Point mutations in an antibody Fv modelled against a ParE-like toxin

The target was a type II bacterial toxin-antitoxin system ParE-like toxin domain-containing protein, possibly a single domain of it.

Target sequence: MSEEQNEKKIEVYQTRRFAKALDKLSEALQAIVEDEIDTIVANPTIGEQKRGDLSFLRVHKFQLNNRLTLLGYSWVEDKLELYLLSVGPHENFYQQQKQHRKADLTLIG

Starting Fv, with VH and VL each numbered sequentially: VH: QVQLQQSGAELVRPGTSVKISCKASGYTFTDFTIGWVKQRPGHGLEWIGDIKAKNGATNYNEKFKGKATLTADTSSSTAYMQLSSLTSEDSAVYFCATDGTTLYYWGQGTTLTVSS VL: DIQMTQSSSSFSVSLGDRTTITCKASEDVSRGLAWFQQKPGNAPRLLISGTKYKQTGVPSRFSGSGSGKDYTLSITSLQTEDVATYYCQQHKKIPATFGGGTKLEIK

Predicted structure:
């Protein structure tokens, strides 16, 4: 218990579209997504880092209401900053992230 | 990126109506739920209601039913709030904001002064 | 309607100090709590929604916490640009409702 209390402090940010997606979920489903966020914060490299146009993006996969769900985030290790970008079903997920690429890169810096 | 541009200040007489506009840009208008907030000096912030730009569906704070009417025009990417039967209690700054009850982006505010 | 109460209407705080702003809801608003900053002449700015998740661009010195009916906004190492009025808001139930605001001033 005491050893974990001195771990590095990670700043967690969210985009508007992440917040909006989370707000649409029931309270029970929100809690599941928040548990997955805690998992990512405990190990920010757990999500698969993508390549090419989406190299800023890591994706963590989990089950939500019996459906494969993707949580897209960026991890900026040298600043200890985690950016929650999107959450949703696998269908069209990566096309949607490409559409938001410019805005996301601007926010991440 | 997202910008909400409101119409200018209004000076009006009691008993009249006024219509405040909120033009959205930098985002697809039909994806917005446009919320409206009243701020009087010393009275903080009050949520009036919202309107889904896609289909015109509204939610109102019961306190403002009969006072405020929300509409949206997708062809001009503009939401409107009409305030009727104005009294001095309606003098305030009115904001539009997205999205609905969680208000990420705000217009600049429209000052309404109701004076005899 | 859910009533939101901010017990202090104003604080005077020294630069560099830590301060907290509290917000109490009349019923459980878990996960549906937001914080806004408003400077004179400007619209409010969303800092935090979902109790603890910061909007991008919000300085690291801001954090949110709480559960149930009791919530806090924490500002470490207060800066001059943090002089503003801070509002809590619940967004769990319609109508969304705001606290009365807490004004921060520099000593």
């Amino acid at each position: 218990m005491s050893e974990e209390q001195n771990e590095k402090k990670i700043e967690v940010y969210q985009t508007r579209r992440f917040a909006k997606a989370l707000d649409k979920l029931s309270e029970a489903l929100q809690a599941i997504v928040e548990d997955e966020i805690d998992t990512i914060v405990a190990n920010p490299t757990i999500g698969e880092q993508k390549r090419g146009d989406l190299s800023f993006l890591r994706v963590h996969k989990f089950q939500l209401n019996n459906r494969l769900t993707l949580l897209g985030y960026s991890w900026v290790e040298d600043k200890l900053e985690l950016y929650l970008l999107s959450v949703g079903p696998h269908e069209n997920f990566y096309q949607q992230q490409k559409q938001h690429r410019k805005a996301d890169l601007t926010l991440i810096g | 990126q997202v910008q909400l541009q409101q119409s200018g200040a209004e000076l009006v007489r009691p008993g009249t109506s006024v219509k405040i506009s909120c033009k959205a840009s930098g985002y697809t208008f039909t994806d917005f739920t446009i919320g409206w907030v009243k701020q009087r000096p010393g009275h903080g912030l009050e949520w009036i209601g919202d309107i889904k730009a896609k289909n015109g569906a509204t939610n109102y704070n019961e306190k403002f039913k009969g006072k405020a009417t929300l509409t949206a025009d997708t062809s001009s990417s503009t939401a409107y709030m009409q305030l009727s039967s104005l009294t001095s209690e309606d003098s305030a700054v009115y904001f539009c904001a997205t999205d609905g009850t969680t208000l990420y982006y705000w217009g600049q505010g429209t000052t309404l002064t109701v004076s005899s | 309607d859910i009533q939101m109460t901010q017990s202090s209407s104003s604080f005077s705080v020294s630069l560099g100090d830590r301060t907290t702003i509290t917000c109490k809801a009349s019923e459980d608003v878990s996960r549906g709590l937001a914080w806004f900053q408003q400077k004179p002449g400007n619209a409010p700015r969303l800092l935090i929604s979902g109790t603890k998740y910061k909007q991008t661009g919000v300085p690291s010195r801001f954090s949110g916490s709480g559960s149930g009916k009791d919530y806090t906004l924490s500002i470490t190492s207060l800066q001059t640009e943090d002089v503003a009025t801070y509002y809590c808001q619940q967004h769990k139930k319609i109508p969304a409702t705001f606290g009365g605001g807490t004004k921060l001033e520099i000593k």

All structures were computed, and every statement about binding is a prediction drawn from a modelled interface rather than a measurement.

The first mutant combined R to K at VL position 31, in CDR-L1, with Y to L at VL position 53, in CDR-L2. VL R31 had packed against target Q30, A31 and E34, forming a salt bridge with E34, while VL Y53 lay against target Q14, E34, I37 and L84. Relative to the starting design, the initial baseline, the pair was predicted to be damaging. The lysine made no stable contact, and the leucine kept only its packing and backbone hydrogen bond with target Q14. Both shorter side chains probably lacked reach, though their effects could not be separated.

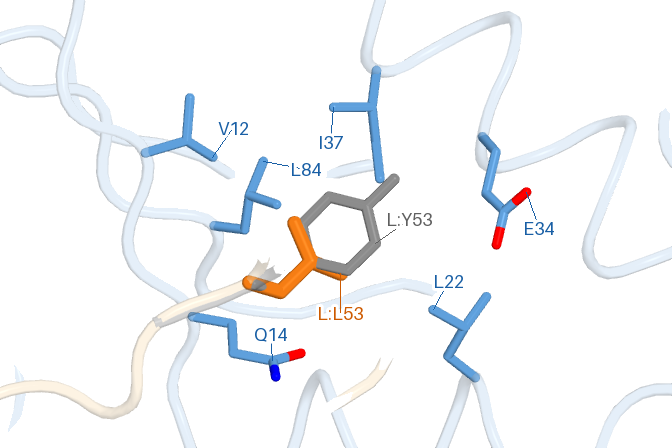
Y to L at VL position 53 near target Q14, E34, I37 and L84, with the old side chain gray, the new one orange and target residues blue. Here and below, any dashes link polar atoms that lie close in one sampled model; the discussion ignores those that don't recur across predictions.

The next mutant changed the same tyrosine alone, Y to E at VL position 53. This was predicted to be severely damaging, and no reliable complex was obtained. Glutamate would put a negative charge beside target E34 and the hydrophobic I37 and L84, a likely poor match on both counts.

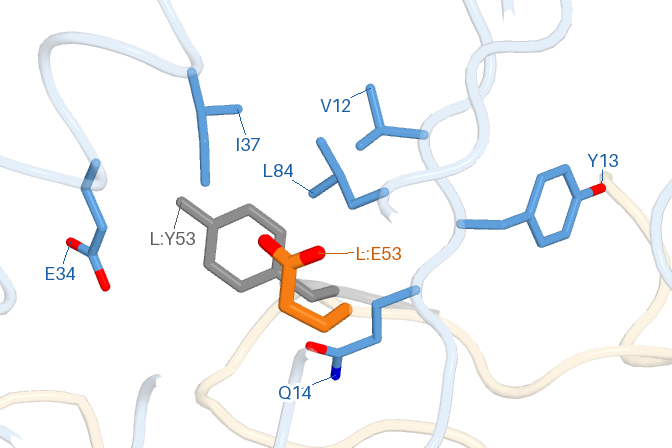
Y to E at VL position 53, overlaid on the baseline pose, with target Q14, E34, I37 and L84.

F to T at VH position 32, in CDR-H1, was paired with H to Y at VL position 91, in CDR-L3. The phenylalanine had packed on target R16, and the histidine only grazed target D23. The combination was predicted to be advantageous and became the baseline. VL Y91 packed on target D23 and hydrogen-bonded to it, as VH T102 lost its own bond there, while VH T32 merely brushed target K20. The longer tyrosine may have reached the carboxylate better, but neither mutation was tested alone.

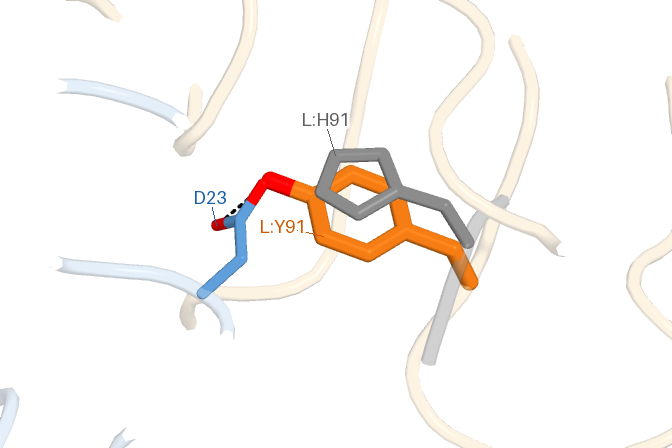
H to Y at VL position 91, with target D23.

Y to A at VH position 104 shortened a CDR-H3 residue that packed on target R16, A19 and K20 and hydrogen-bonded to R16, K20 and D23. The prediction was that this was damaging. Alanine retained only packing on target R16, and although VH T102 regained its bond to D23, this apparently did not make up for the missing ring.

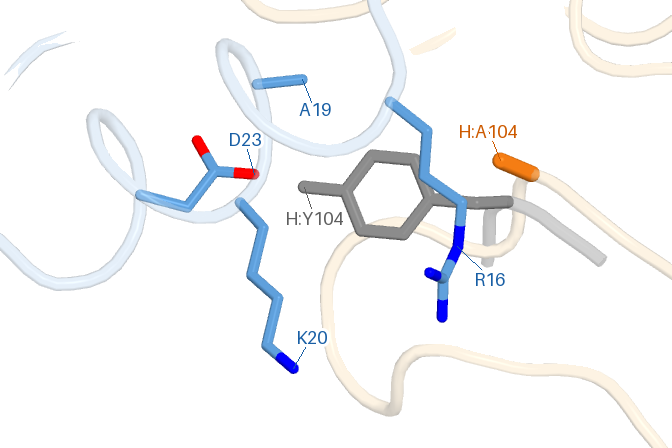
Y to A at VH position 104, with target R16, A19, K20 and D23.

The neighbouring tyrosine, which rested on target R16, was changed by Y to F at VH position 105. This mutation was predicted to be tolerated, and the baseline was kept. Phenylalanine packed in the same way, suggesting that the hydroxyl contributed little.

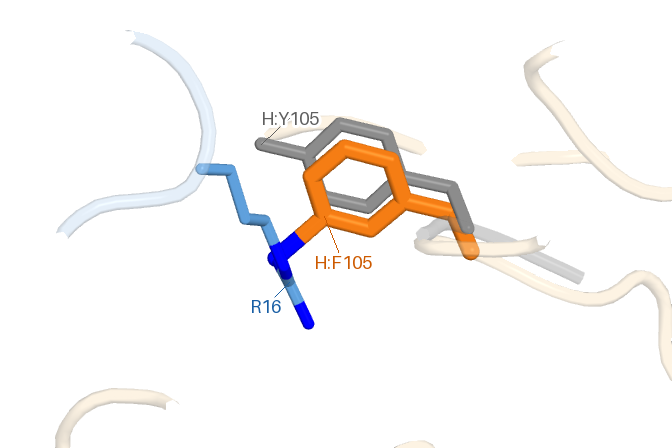
Y to F at VH position 105, with target R16.

Y to F at VL position 53 removed the hydroxyl from a ring that, in this baseline, touched target Q14, E34 and I37. It was predicted to be damaging. The new ring packed on target V12, Q14, I37 and L84 but left E34, and VL Y91 lost its hold on D23, although VL S30 gained a bond to E27. The hydroxyl may help seat the ring at the polar edge of this hydrophobic patch.

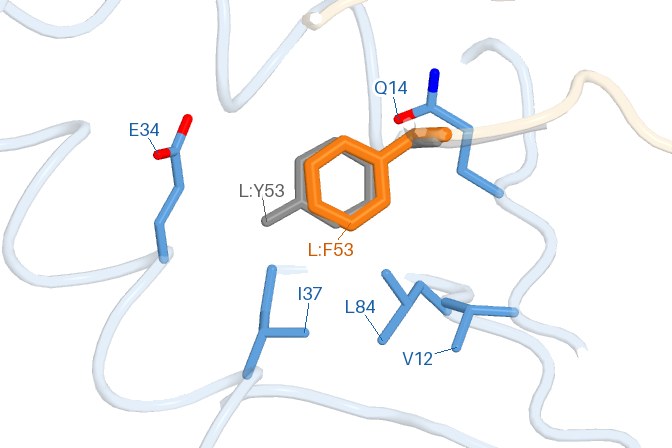
Y to F at VL position 53, with target V12, Q14, E34, I37 and L84.

Another mutant joined Y to E at VH position 104 with R to Y at VL position 31. These replaced the ring lying along target R16, A19, K20 and D23 and the arginine paired with target E34. Together they were predicted to be highly damaging, leaving no dependable pose. An acid close to target D23 and the loss of the salt bridge were both plausible causes.

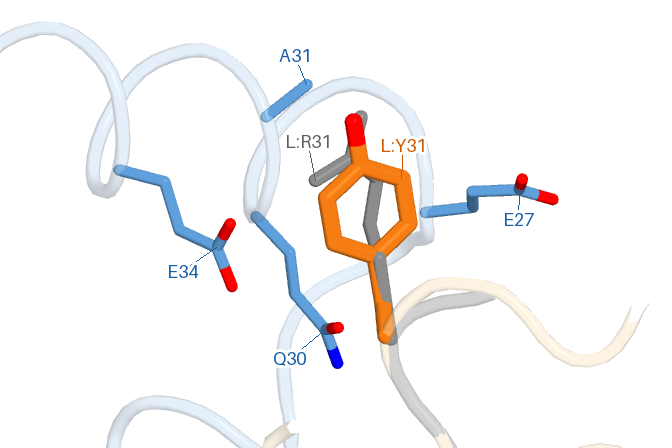
R to Y at VL position 31, with target E27, Q30, A31 and E34.

Q to R at VL position 55 altered a CDR-L2 residue that hydrogen-bonded to target Q14. The mutation was predicted to be tolerated and was not carried forward. The arginine only skimmed target Y13 and Q14. Elsewhere, VL K52 gained a salt bridge with target D38 while VH Y104 and VL Y53 lost hydrogen bonds, so gains and losses may have cancelled.

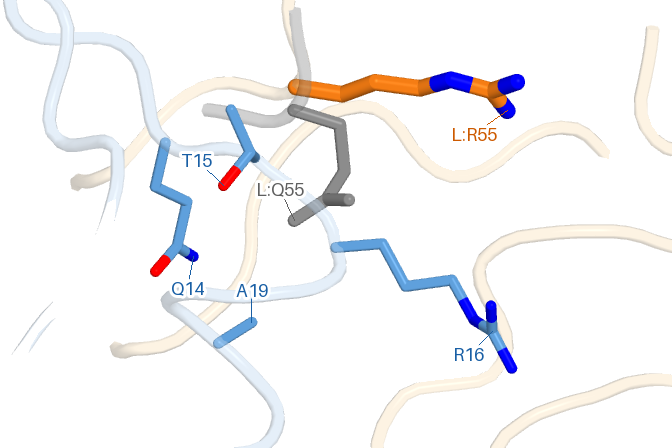
Q to R at VL position 55, with target Q14, T15, R16 and A19.

Y to H at VH position 104 placed a smaller ring where tyrosine spanned target R16, A19, K20 and D23. Predicted to be advantageous, this mutant became the baseline. Histidine packed only on target R16, VL Y53 added packing on V12, and VL Y91 lost its hydrogen bond to D23. The contacts did not explain the gain, since alanine had also touched only R16. A compact ring may simply fit here better than either tyrosine or a methyl group.

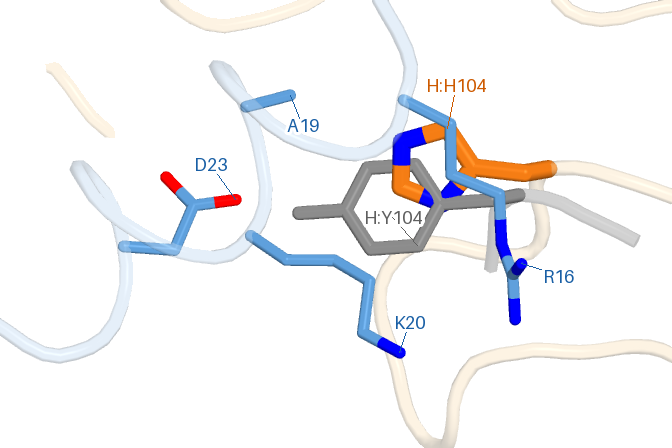
Y to H at VH position 104, with target R16, A19, K20 and D23.

A to P at VL position 96 concerned a CDR-L3 residue with no lasting target contact. It was predicted to be damaging. Proline made no steady contact either, but VL Y53 lost its packing on target V12. Any effect was presumably indirect, perhaps through loop shape or the pairing of VH with VL.

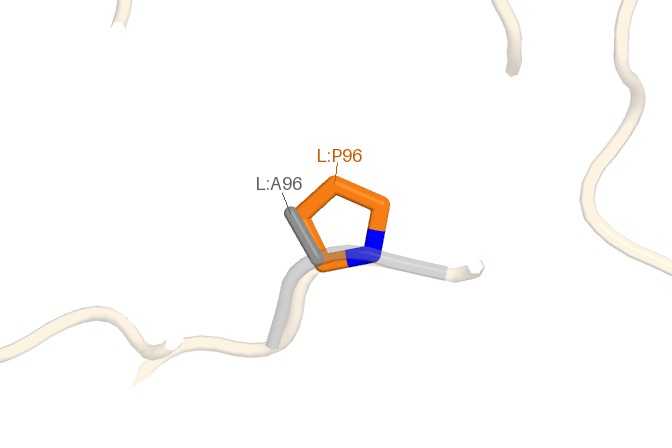
A to P at VL position 96, with no target residue near enough to be drawn.

R to K at VL position 31 was then combined with Y to F at VL position 53. The arginine contacted target Q30, A31 and E34, and the tyrosine V12, Q14, E34, I37 and L84. This mutant was predicted to be strongly damaging. Lysine kept the salt bridge with target E34 but none of the packing, phenylalanine touched Q14, L22, E34 and I37, and VL K92 lost its salt bridge with E27. Preserving charge and aromaticity was apparently insufficient at these adjacent sites.

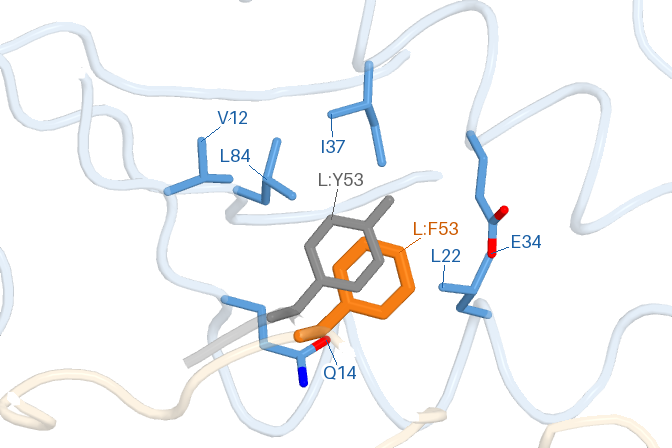
Y to F at VL position 53, with target V12, Q14, L22, E34, I37 and L84.

L to E at VH position 103 changed a CDR-H3 residue that had no consistent contact with the target. The mutation was predicted to be advantageous and was adopted into the baseline. The glutamate itself only grazed target R16 and L107, but the pose shifted. VH T101 now hydrogen-bonded to target R17, both backbone to backbone and through a side chain, and to H100. VH Y105 left target R16, and VL contacts with V12 and the Y13 backbone were lost. The benefit probably came from repositioning the loop, perhaps helped by an acid near the target's arginines.

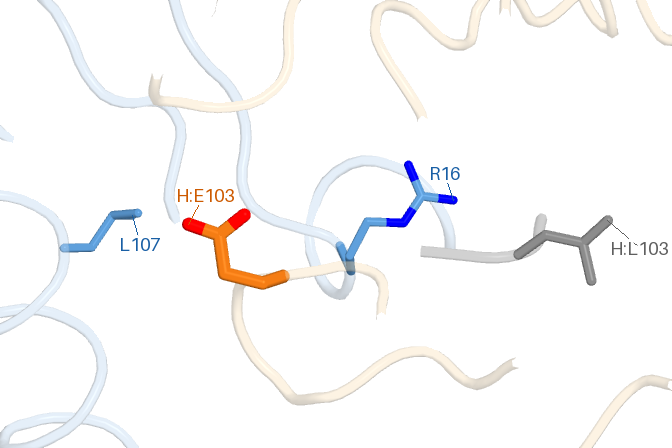
L to E at VH position 103, with the earlier binder overlaid on the mutant's pose and target R16 and L107 drawn.

T to L at VH position 102 was made together with S to Y at VL framework position 49. In the shifted pose, the threonine packed on target T15, A103 and L107 and shared a backbone hydrogen bond with R16, while the serine hydrogen-bonded to target Q14 and R16. The pair was predicted to be severely damaging, and no credible binding mode emerged. Either larger side chain could have crowded the segment around target R16.

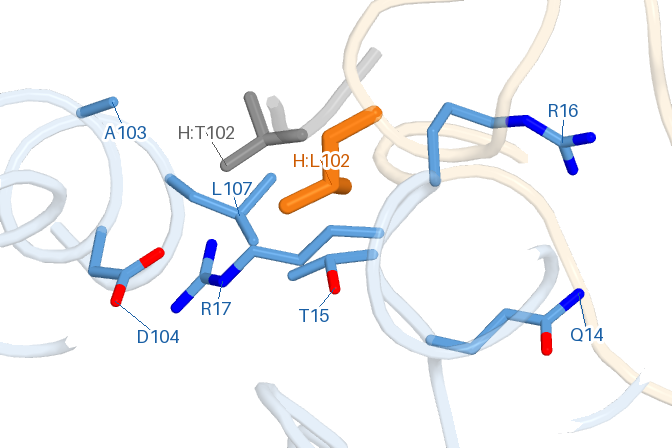
T to L at VH position 102, overlaid on the baseline pose, with target T15, R16, A103 and L107.

G to D at VH position 100 accompanied T to D at VL position 56. The CDR-H3 glycine lightly touched target R16, and the CDR-L2 threonine packed on target Y13 and L107. This mutant was predicted to be highly damaging and could not be placed on the target with confidence. Aspartate may have constrained the loop at the first site or put a charge against nonpolar surface at the second.

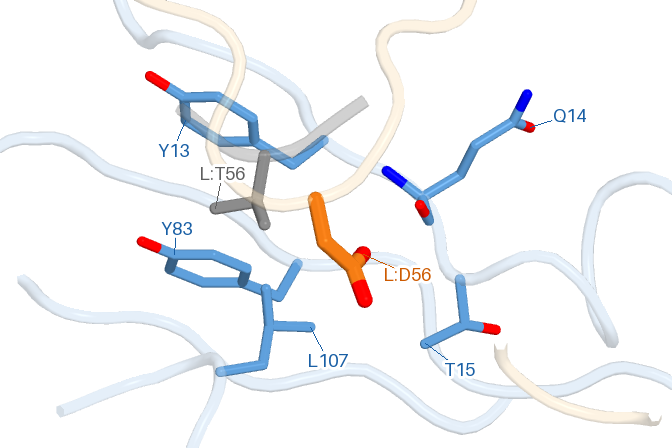
T to D at VL position 56, with target Y13, Q14, T15, Y83 and L107.

S to Y at VL position 49 was also examined alone, replacing the serine bonded to target Q14 and R16. It was predicted to be severely damaging, with no reliable pose. There was probably no room for an aromatic ring. This mutation sufficed to account for the earlier double mutant, leaving the effect of leucine at VH position 102 unknown.

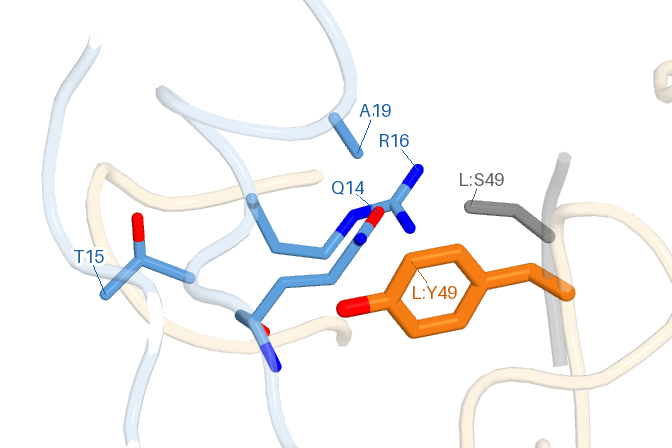
S to Y at VL position 49, with target Q14, T15, R16 and A19.

D to Y at VH position 99 was next added to S to Y at VL position 49. The CDR-H3 aspartate packed on target R16 and K20 and formed a salt bridge with R16, which the serine also bound. The prediction was again strongly damaging, with no convincing complex. Losing the salt bridge may have contributed, but the VL mutation had already produced this result alone.

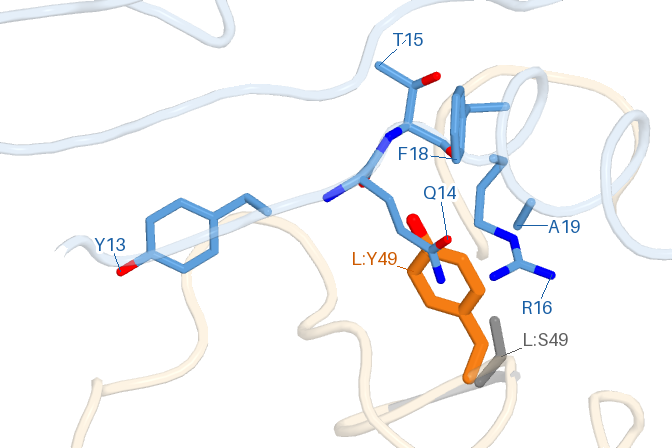
S to Y at VL position 49, overlaid on the baseline pose, with target Q14, T15, R16 and A19.

S to I at VL position 30 replaced a CDR-L1 residue that packed on and hydrogen-bonded to target E27. It was predicted to be tolerated, so the baseline stood. Isoleucine kept the packing without the bond, and VL D28 no longer lay close to the like-charged E27. Relief of that repulsion may have offset the loss.

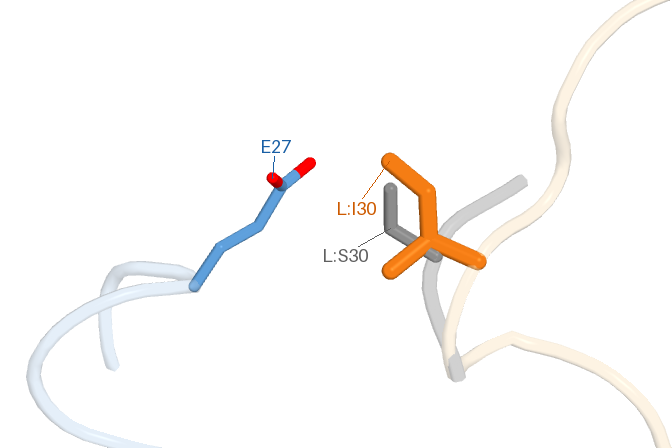
S to I at VL position 30, with target E27.

S to N at VL position 49 put a somewhat larger polar group in place of the serine that bridged target Q14 and R16. This was predicted to be damaging. Asparagine bonded only to target Q14, and VL Y53 lost its backbone bond to Q14 and its packing on E34. Even modest extra bulk seemed to displace the neighbouring CDR-L2, consistent with the larger penalty for tyrosine.

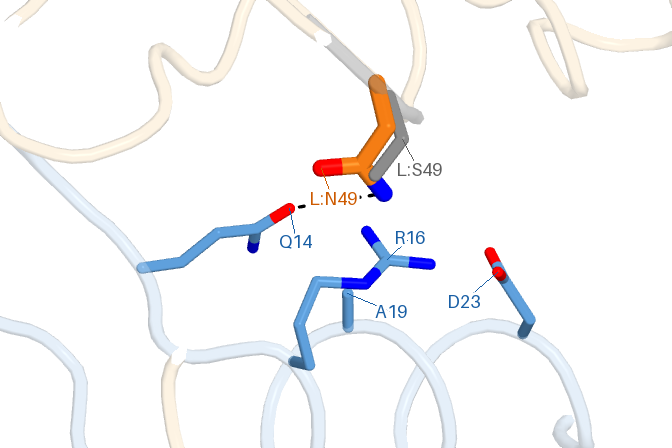
S to N at VL position 49, with target Q14, R16, A19 and D23.

The best design overall carried F to T at VH position 32, L to E at VH position 103, Y to H at VH position 104 and H to Y at VL position 91. It was predicted to bind far better than the starting Fv, with a confidently modelled interface.

Final sequence: VH: QVQLQQSGAELVRPGTSVKISCKASGYTFTDTTIGWVKQRPGHGLEWIGDIKAKNGATNYNEKFKGKATLTADTSSSTAYMQLSSLTSEDSAVYFCATDGTTEHYWGQGTTLTVSS VL: DIQMTQSSSSFSVSLGDRTTITCKASEDVSRGLAWFQQKPGNAPRLLISGTKYKQTGVPSRFSGSGSGKDYTLSITSLQTEDVATYYCQQYKKIPATFGGGTKLEIK

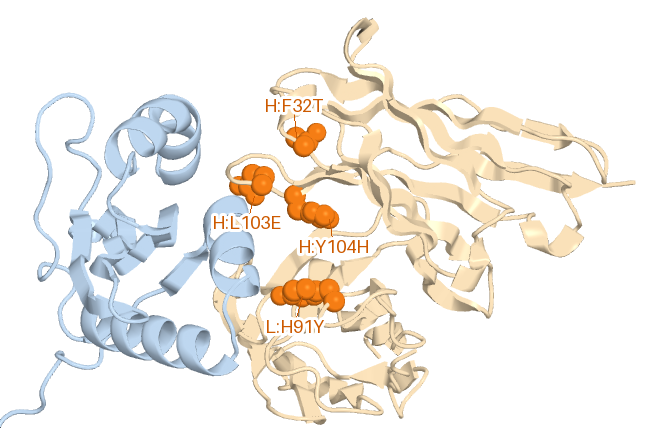
The final complex, with the target pale blue, the binder pale orange and side chains that differ from the start as orange spheres.

The predictions favored a binder built around target R16 and the strand preceding it. R16 was met by an acid at VH position 99, a compact ring at VH position 104, the backbone of VH T102 and a small hydrogen-bonding serine at VL position 49. An acid at VH position 103 favored the pose in which VH T101 reached target R17 and H100. Along the strand, VL K54 paired with target E11 and the Q14 backbone, and VL T56 packed on Y13 and L107. Tyrosine was preferred at VL position 53, covering target Q14, E34, I37 and L84. The target's acidic helix was matched by arginine at VL position 31 for E34 and tyrosine at VL position 91 for D23, although the evidence for both came from double mutants.

VL positions 30 and 55 and VH position 105 accepted the replacements tried without predicted gain. The models disfavored added bulk at VL position 49, an acid or loss of the hydroxyl at VL position 53, alanine at VH position 104 and proline at VL position 96.